Substitutions in an antibody Fv against an ABC transporter permease

The target is an ABC transporter permease: MITGFLLYGMLGWIMEILWTGLHSLLKKDYSLMGQTSLWMFPIYGTAVFLEPLFLFLADVPPVVRGGIYMICIYMAEYASGWGLQRVAGVCPWDYSESKYHVNGLIRLDYAPVWFTVGLFFESIFYHFLY

The starting Fv, numbered sequentially along each chain, is: VH: EVQLVQSGAEVKKPGASVKVSCKASGYTFTDYHMHWVRQAPGQGLEWIGYINPRLGTITYRRKFQGRVTMTADTSTSTVYMELSSLRSEDTAVYYCARADYGTTYFDYWGQGTLVTVSS VL: DVQVTQSPSSLSASVGDRVTITCRSSQSADFGPGNDDLSWYLHKPGKAPQLLIYEASKRASGVPDRFSGSGSGTDFTLTISSLQPEDFATYYCQQHDFYQSTFGQGTKVEIK

Computed backbone of the complex, before any changes:
């Protein structure tokens, strides 16, 4: 559990830095600055609670498993952003300029991204933690 | 009816701070961003930044970073903009303006607040 | 930093004239929702600015038919098909890009 929490947290930071750095590249800002929040480490670390679901869905086709993980990630993203706003007075992300946002906390056009992240964390679990 | 009512004109000395309020009514306060825009005498409009009252997120134009603070009070549907270390070039009419989520244009504006910085 | 340049800086026209104001962005980036979201405002002294056109071409509620917008990418145009006495004002374009907004320097429309 602690090993999984730390691994998913570190992978989360790496993915966010790469994602934001990619946006810098697409804007032709070649400094390629990636950024994330310290809050993202424990948020991604809670993916350890998906590990029972990885085991339970092992025989289900990848498309179905990825969809289920995506929904779980959206629920976690919404809950953590909502909770952080209440506790810290600010949410470290804000999607309210997107046309596909829900209360600025989640972004529905990111569905393929979260689908892929869910299956990626499943692969990490089976290769390194199982 | 959507209304944005701002606080009254202020006269300040260089180095002081000013806090301008913008009270919103006639809509769901937390469904919109609030932007601040100013116009110095004889100059065009200049964007300062915005706040998202729902999430508490703030974005400032780089020029104002470190001198401006925006806050929102959802219980009174009021946004505040505080500008510190005032200079004579900060003399301007300051406007609040709202933008719907998912949009980038300002459909309703406050009446403006004249801030005069003089020695 | 995005620069937004309006042309002309001022103009004089008679009632009934067709007036065209252009707005050019220094960045032609096709990334992000704000790149194609340009709006036009009318500003008279002593009054708050008034939204005329949003999303490059859509008229705001209550804006007369004589106002129209066009363009995409880096070049945008506001057209007043038949100038009226109430239309003398300063006109601004505004572009939003990646959580930042920038106004053009303004175009003052004067009646001859």
């Amino acid at each position: 559990m602690i090993t999984g929490f730390l691994l998913y947290g570190m992978l989360g930071w790496i993915m966010e830095i790469l994602w934001t750095g990619l946006h810098s590249l697409l804007k032709k800002d070649y400094s390629l600055m990636g950024q994330t929040s310290l809050w993202m480490f424990p948020i991604y670390g809670t993916a350890v609670f998906l590990e029972p679901l990885f085991l339970f869905l092992a025989d289900v086709p990848p498309v179905v498993r990825g969809g289920i993980y995506m929904i779980c990630i959206y629920m976690a993203e919404y809950a953590s952003g909502w909770g952080l706003q209440r506790v810290a007075g600010v949410c470290p992300w804000d999607y309210s300029e997107s046309k596909y946002h829900v209360n600025g906390l989640i972004r529905l056009d990111y569905a393929p991204v979260w689908f892929t992240v869910g299956l990626f964390f499943e692969s990490i679990f089976y290769h390194f933690l199982y | 009816e959507v209304q944005l009512v701002q606080s009254g004109a202020e006269v300040k000395k260089p180095g002081a701070s000013v806090k301008v309020s913008c009270k919103a009514s006639g809509y769901t306060f937390t469904d919109y961003h609030m932007h601040w825009v100013r116009q110095a005498p004889g100059q065009g409009l200049e964007w300062i930044g915005y706040i998202n009252p729902r999430l508490g997120t703030i974005t400032y134009r780089r020029k104002f970073q470190g001198r401006v603070t925006m806050t929102a009070d959802t219980s009174t549907s009021t946004v505040y903009m505080e500008l510190s270390s005032l200079r004579s070039e900060d003399t301007a009419v300051y406007y609040c303006a709202r933008a719907d989520y998912g949009t980038t244009y300002f459909d309703y504006w406050g009446q403006g607040t004249l801030v005069t910085v003089s020695s | 930093d995005v620069q937004v340049t309006q042309s002309p800086s001022s103009l004089s026209a008679s009632v009934g004239d067709r007036v065209t104001i252009t707005c050019r962005s220094s960045q032609s980036a096709d990334f992000g929702p704000g790149n194609d979201d340009l709006s036009w405002y009318l500003h008279k002294p002593g009054k708050a600015p008034q939204l005329l056109i949003y999303e490059a071409s859509k008229r705001a509620s209550g804006v007369p038919d004589r106002f129209s917008g066009s363009g995409s990418g880096t070049d945008f145009t506001l057209t007043i098909s038949s100038l009226q006495p109430e239309d003398f004002a300063t006109y601004y374009c505004q572009q939003h890009d990646f959580y930042q907004s920038t106004f053009g320097q303004g175009t003052k429309v004067e009646i001859k």

All structures are computed, and so is every verdict on whether binding rises, falls or holds; nothing is measured.

The first trial changes heavy histidine 33 to leucine and heavy asparagine 52 to arginine. Both original residues hydrogen-bond to target Ser96, and Asn52 also to target Asp94. Predicted binding is greatly reduced relative to the parent, meaning the best design so far. No reliable pose emerges, so the loss of these polar contacts is only a plausible cause.

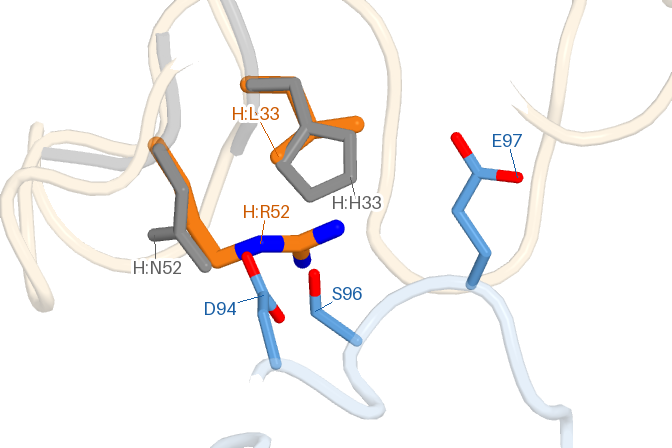
Heavy Leu33 and Arg52 laid onto the parent's pose near target Asp94 and Ser96, with old side chains gray, new ones orange and target residues blue. Dashes in these pictures mark polar contacts in a single prediction; the discussion ignores those that don't recur across predictions.

Trial 2 changes heavy leucine 55 to isoleucine. The leucine lies against target Cys91, Asp94, Gly104 and Leu105, and shares a backbone hydrogen bond with Cys91. The variant is predicted to bind far more weakly and cannot be placed with confidence. Isoleucine branches closer to the backbone, which this site may not accommodate.

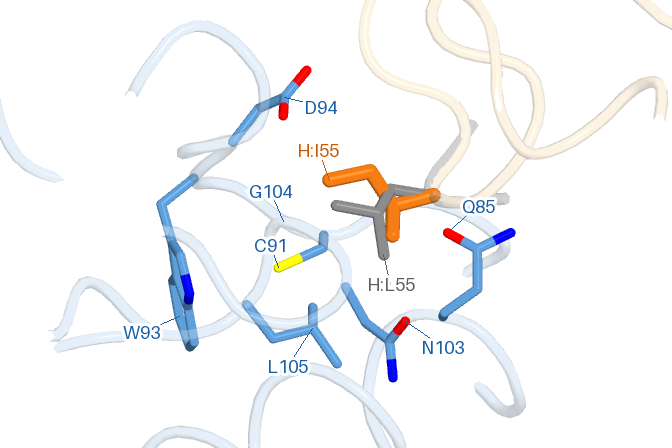
Heavy leucine 55 to isoleucine, with target Cys91, Asp94 and Leu105.

Trial 3 changes heavy histidine 33 to arginine, replacing a ring that touches and hydrogen-bonds to target Ser96. The substitution is predicted to be beneficial and joins the parent. Arg33 bonds to both the side chain and backbone of Ser96 and rests against target Glu97, where its reach and positive charge probably help. Heavy Tyr50 loses its bond to Glu97, while new contacts include a salt bridge from light Asp97 to target Lys27.

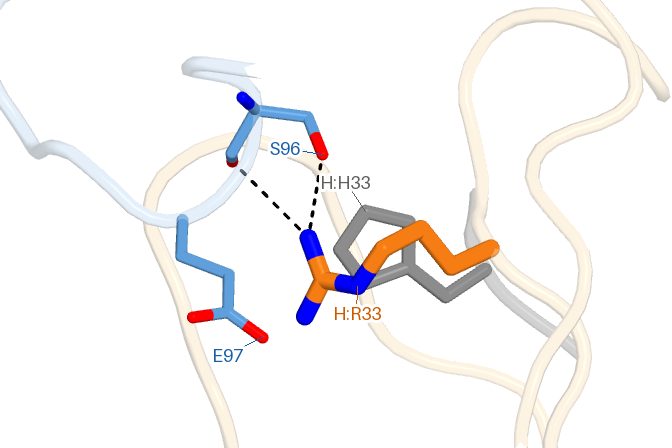
Heavy histidine 33 to arginine, with target Ser96 and Glu97.

Trial 4 changes heavy tyrosine 101 to arginine. The tyrosine sits against target Ser96, His101 and Asn103. The result is a large predicted loss. There is no dependable model of the complex, but a flat ring may suit this surface better than a flexible, charged chain.

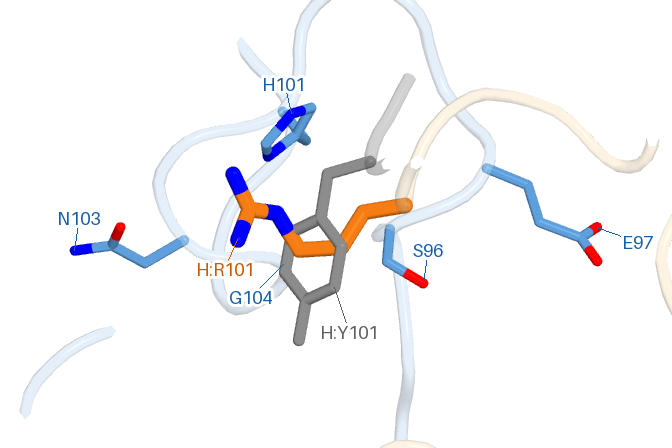
Heavy Arg101 laid onto the parent's pose near target Ser96, His101 and Asn103.

Trial 5 changes light phenylalanine 31 to aspartate and light proline 33 to tyrosine. Phe31 touches target Leu26, while Pro33 has no lasting contact. Predicted binding is improved, and both are carried forward. Asp31 only grazes target Lys99, but Tyr33 lies against target Tyr100 and Asp109 and hydrogen-bonds to the latter. This added patch may explain the gain, though neither substitution is tested alone.

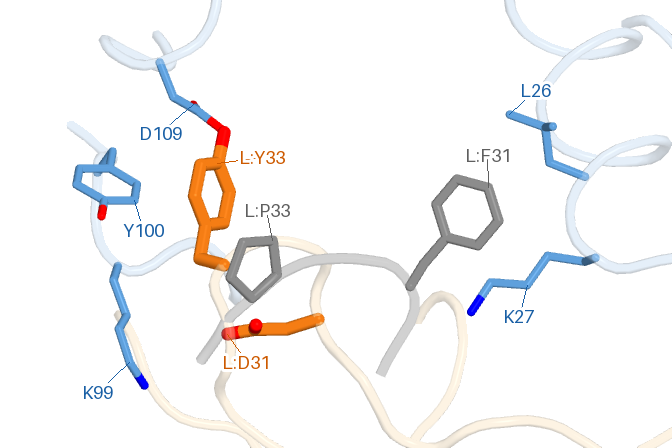
Light Asp31 and Tyr33 replacing phenylalanine and proline, with target Leu26, Lys99, Tyr100 and Asp109.

Trial 6 changes heavy aspartate 100 to glutamate and light phenylalanine 98 to aspartate. Asp100 brushes target Ser96, and Phe98 rests on target His23. The variant is predicted to bind more tightly and becomes the parent. Glu100 makes no consistent contact, and Asp98 only skims target His23 and Lys27. A negative charge near that lysine could help, but the contacts do not really explain the result.

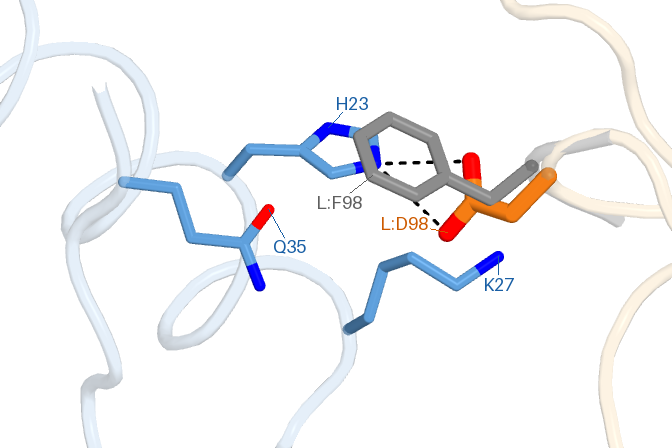
Light phenylalanine 98 to aspartate, with target His23 and Lys27.

Trial 7 changes heavy glycine 102 to proline. The glycine's backbone hydrogen-bonds to that of target Ser96. This is predicted to be strongly deleterious. Pro102 touches target Glu97, but the backbone bond disappears, and heavy Arg33 and Asn52 each lose a bond to Ser96. Proline has no amide hydrogen to donate, and its ring probably crowds a tight spot.

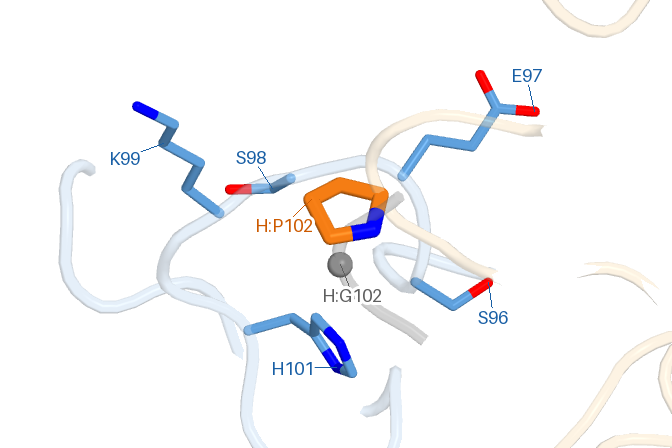
Heavy glycine 102 to proline, with target Ser96 and Glu97.

Trial 8 changes heavy arginine 33 to glutamine and light aspartate 97 to tyrosine. Arg33 holds target Ser96 and Glu97, and Asp97 pairs with target Lys27. Predicted binding is sharply reduced. Gln33 bonds to Ser96 and Glu97 but misses the serine's backbone, and Tyr97 finds no stable partner. Losing the backbone bond, the salt bridge or both may be responsible.

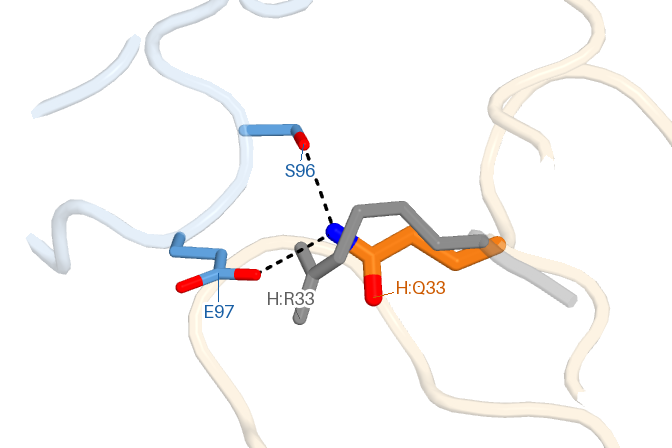
Heavy arginine 33 to glutamine, with target Ser96 and Glu97.

Trial 9 changes heavy glycine 102 to lysine, again at the backbone link to target Ser96. A large predicted loss follows. Lys102 reaches target His101, but the link breaks, and heavy Arg33 and Asn52 lose the same bonds as with proline. Lysine does have an amide hydrogen, so lack of room is the likelier shared problem.

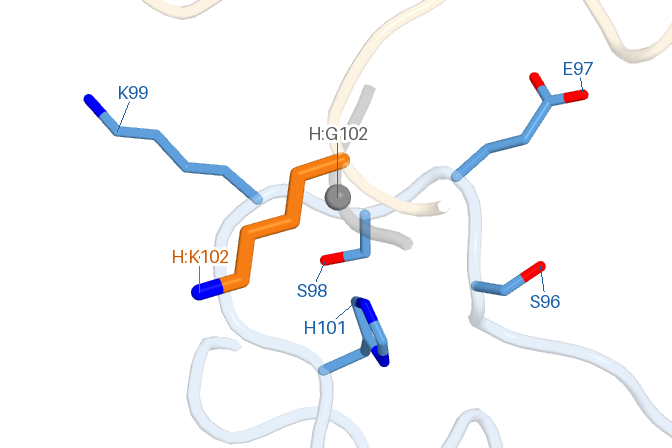
Heavy glycine 102 to lysine, with target Ser96 and His101.

Trial 10 changes heavy leucine 55 to arginine and light tyrosine 33 to phenylalanine. Leu55 nestles by target Cys91 and Leu105, and Tyr33 by target Tyr100 and Asp109. The pair is predicted to be very harmful. Arg55 leaves Cys91, its backbone bonding to target Gln85 instead. Phe33, lacking a hydroxyl, loses the bond to Asp109 and hardly meets the target. Either disruption could matter.

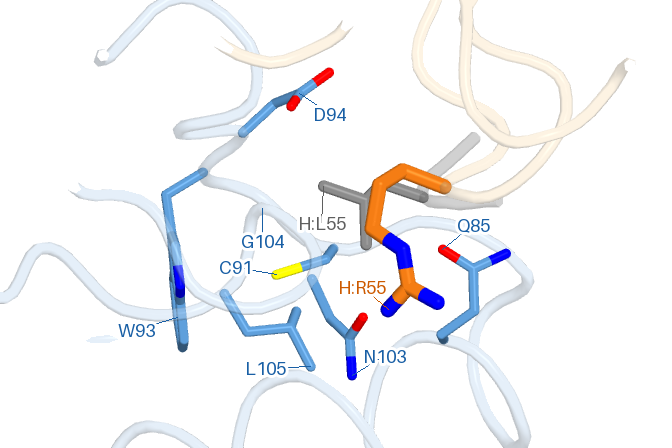
Heavy leucine 55 to arginine, with target Gln85, Cys91 and Leu105.

Trial 11 changes heavy glycine 56 to arginine and heavy glycine 102 to tyrosine. Gly56 lightly touches target Gly89 and Val90, while Gly102 bonds to target Ser96. The variant is predicted to bind much more weakly. Arg56 leans on Val90, and Tyr102 keeps the backbone bond while covering target Glu97, Ser98 and Lys99. However, heavy Arg33 loses its bonds to Ser96. Bulk at 102 may again disturb a neighbour, though Arg56 could contribute.

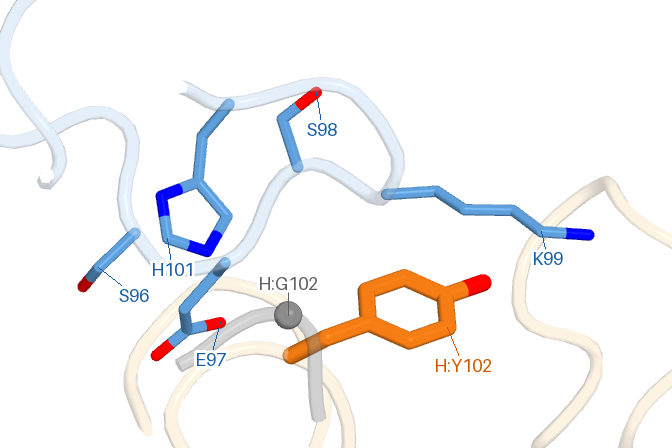
Heavy glycine 102 to tyrosine, with target Ser96, Glu97, Ser98 and Lys99.

Trial 12 changes heavy threonine 57 to methionine and light aspartate 98 to glutamine. Thr57 hydrogen-bonds to target Asp94, and Asp98 is just within reach of target His23 and Lys27. Predicted binding is greatly reduced. Gln98 bonds to His23, while Met57 moves onto the patch used by heavy Leu55, which loses its hold on target Cys91. Competition for that patch is one possible cause, and the charge removed near Lys27 is another.

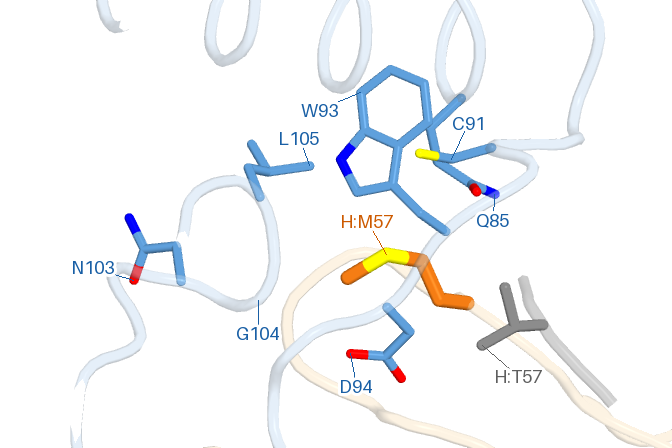
Heavy threonine 57 to methionine, with target Cys91, Asp94, Gly104 and Leu105.

Trial 13 changes heavy leucine 55 to arginine and light aspartate 97 to leucine. The original residues engage the target's Cys91 patch and Lys27, respectively. Together the substitutions are predicted to be highly deleterious. Arg55 keeps the backbone bond to Cys91 this time but no longer fits against Cys91 or target Gly104, and Leu97 cannot form a salt bridge. Poorer packing and lost charge pairing may both count.

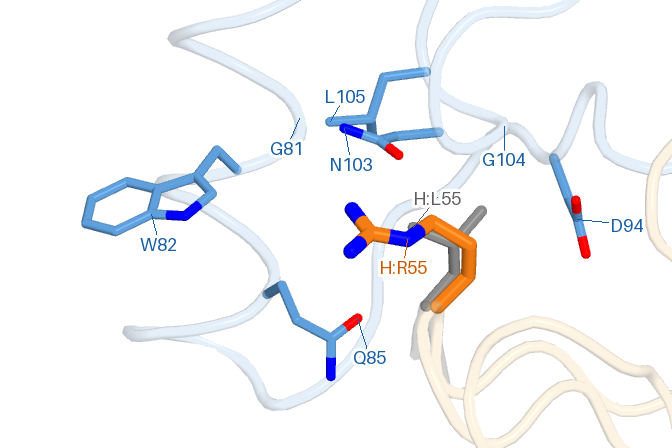
Heavy leucine 55 to arginine, with target Asp94, Gly104 and Leu105.

Trial 14 changes heavy asparagine 52 to arginine and light tyrosine 33 to glutamate. Asn52 bonds to target Asp94 and Ser96, and Tyr33 to target Asp109. The predicted loss is large, and the binding geometry is uncertain. Arginine may be too long for the asparagine's place, and glutamate may be repelled by Asp109.

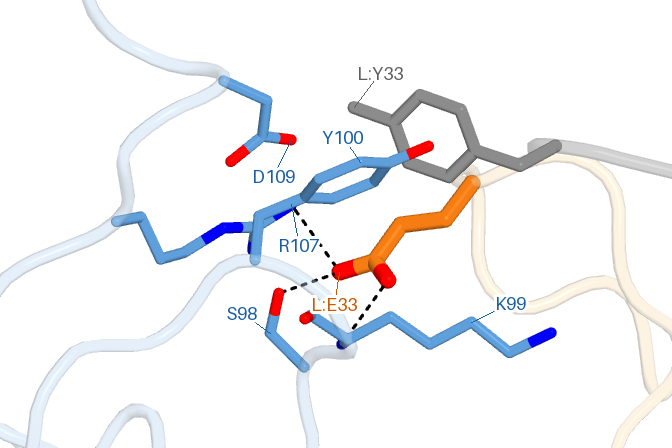
Light tyrosine 33 to glutamate, with target Tyr100 and Asp109.

Trial 15 changes heavy threonine 57 to tyrosine and light tyrosine 99 to serine. Thr57 bonds to target Asp94, while Tyr99 bonds to that residue's backbone and contacts target Glu97. The variant is predicted to bind more tightly, and both substitutions enter the parent. Tyr57 spreads over target Pro92, Trp93 and Asp94, and Ser99 retains a backbone bond to Glu97. Unlike methionine, the ring finds a surface largely its own, which may outweigh the lost hydrogen bonds, although the serine's share is unknown.

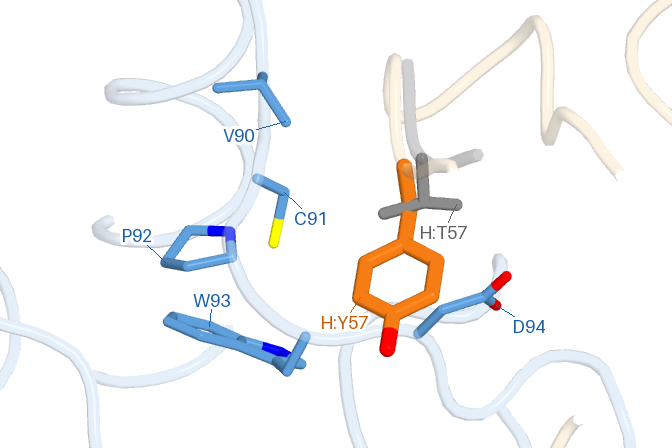
Heavy threonine 57 to tyrosine, with target Pro92, Trp93 and Asp94.

Trial 16 changes light aspartate 98 to serine and light serine 99 to lysine. In this parent, Asp98 touches and bonds to target His23, and the backbone of Ser99 bonds to target Glu97. Predicted binding is essentially unchanged, so the parent stays. Ser98 loses the bond to His23, while Lys99 keeps the backbone bond and meets target Asp94. The two effects may cancel, or both may be small.

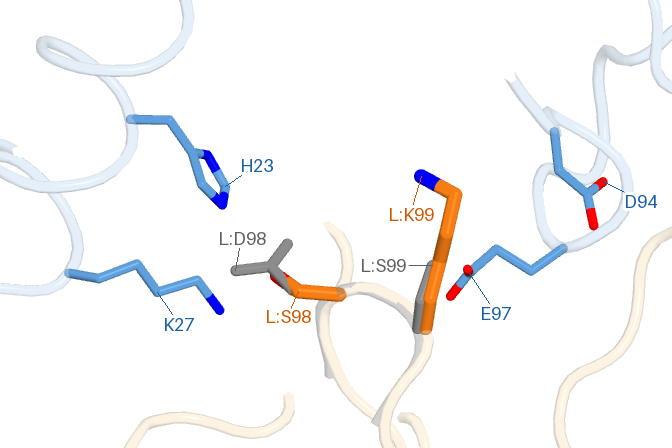
Light Ser98 and Lys99 replacing aspartate and serine, with target His23, Asp94 and Glu97.

The best design is that of trial 15, which is predicted to bind far more tightly than the start. It carries heavy Arg33, Tyr57 and Glu100 with light Asp31, Tyr33, Asp98 and Ser99.

Its sequence is: VH: EVQLVQSGAEVKKPGASVKVSCKASGYTFTDYRMHWVRQAPGQGLEWIGYINPRLGYITYRRKFQGRVTMTADTSTSTVYMELSSLRSEDTAVYYCARAEYGTTYFDYWGQGTLVTVSS VL: DVQVTQSPSSLSASVGDRVTITCRSSQSADDGYGNDDLSWYLHKPGKAPQLLIYEASKRASGVPDRFSGSGSGTDFTLTISSLQPEDFATYYCQQHDDSQSTFGQGTKVEIK

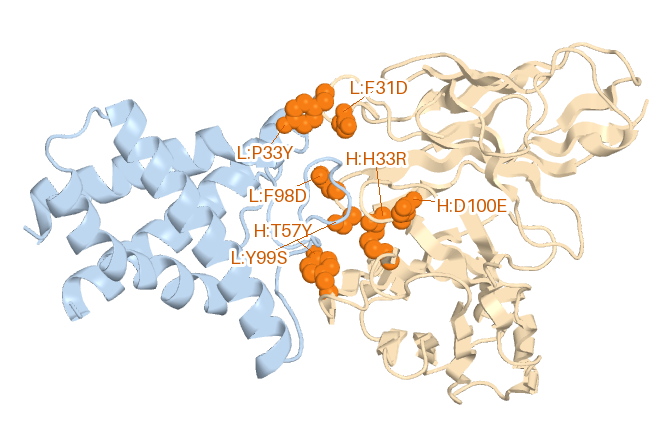
The final complex, with the target pale blue, the binder pale orange and side chains that differ from the start as orange spheres.

The predictions favor a binder that grips the target loop from Cys91 to Glu97, mainly with its heavy chain. The clearest preferences come from single substitutions: arginine at heavy 33 to bond with target Ser96, leucine at heavy 55 to fit against target Cys91 and Leu105, tyrosine at heavy 101 to cover target His101 and Asn103, and glycine at heavy 102 to allow a close backbone approach.

Paired substitutions give less certain support to a compact, polar asparagine at heavy 52, an aromatic ring at heavy 57 over target Pro92 and Trp93, a hydroxyl-bearing tyrosine at light 33 for target Asp109, and an acid at light 97 opposite target Lys27. Light 98 and 99 appear more tolerant. The predictions argue against a side chain at heavy 102, isoleucine at heavy 55, arginine at heavy 52, 55 or 101, and new contacts that come at the cost of the bonds to target Ser96 and Cys91.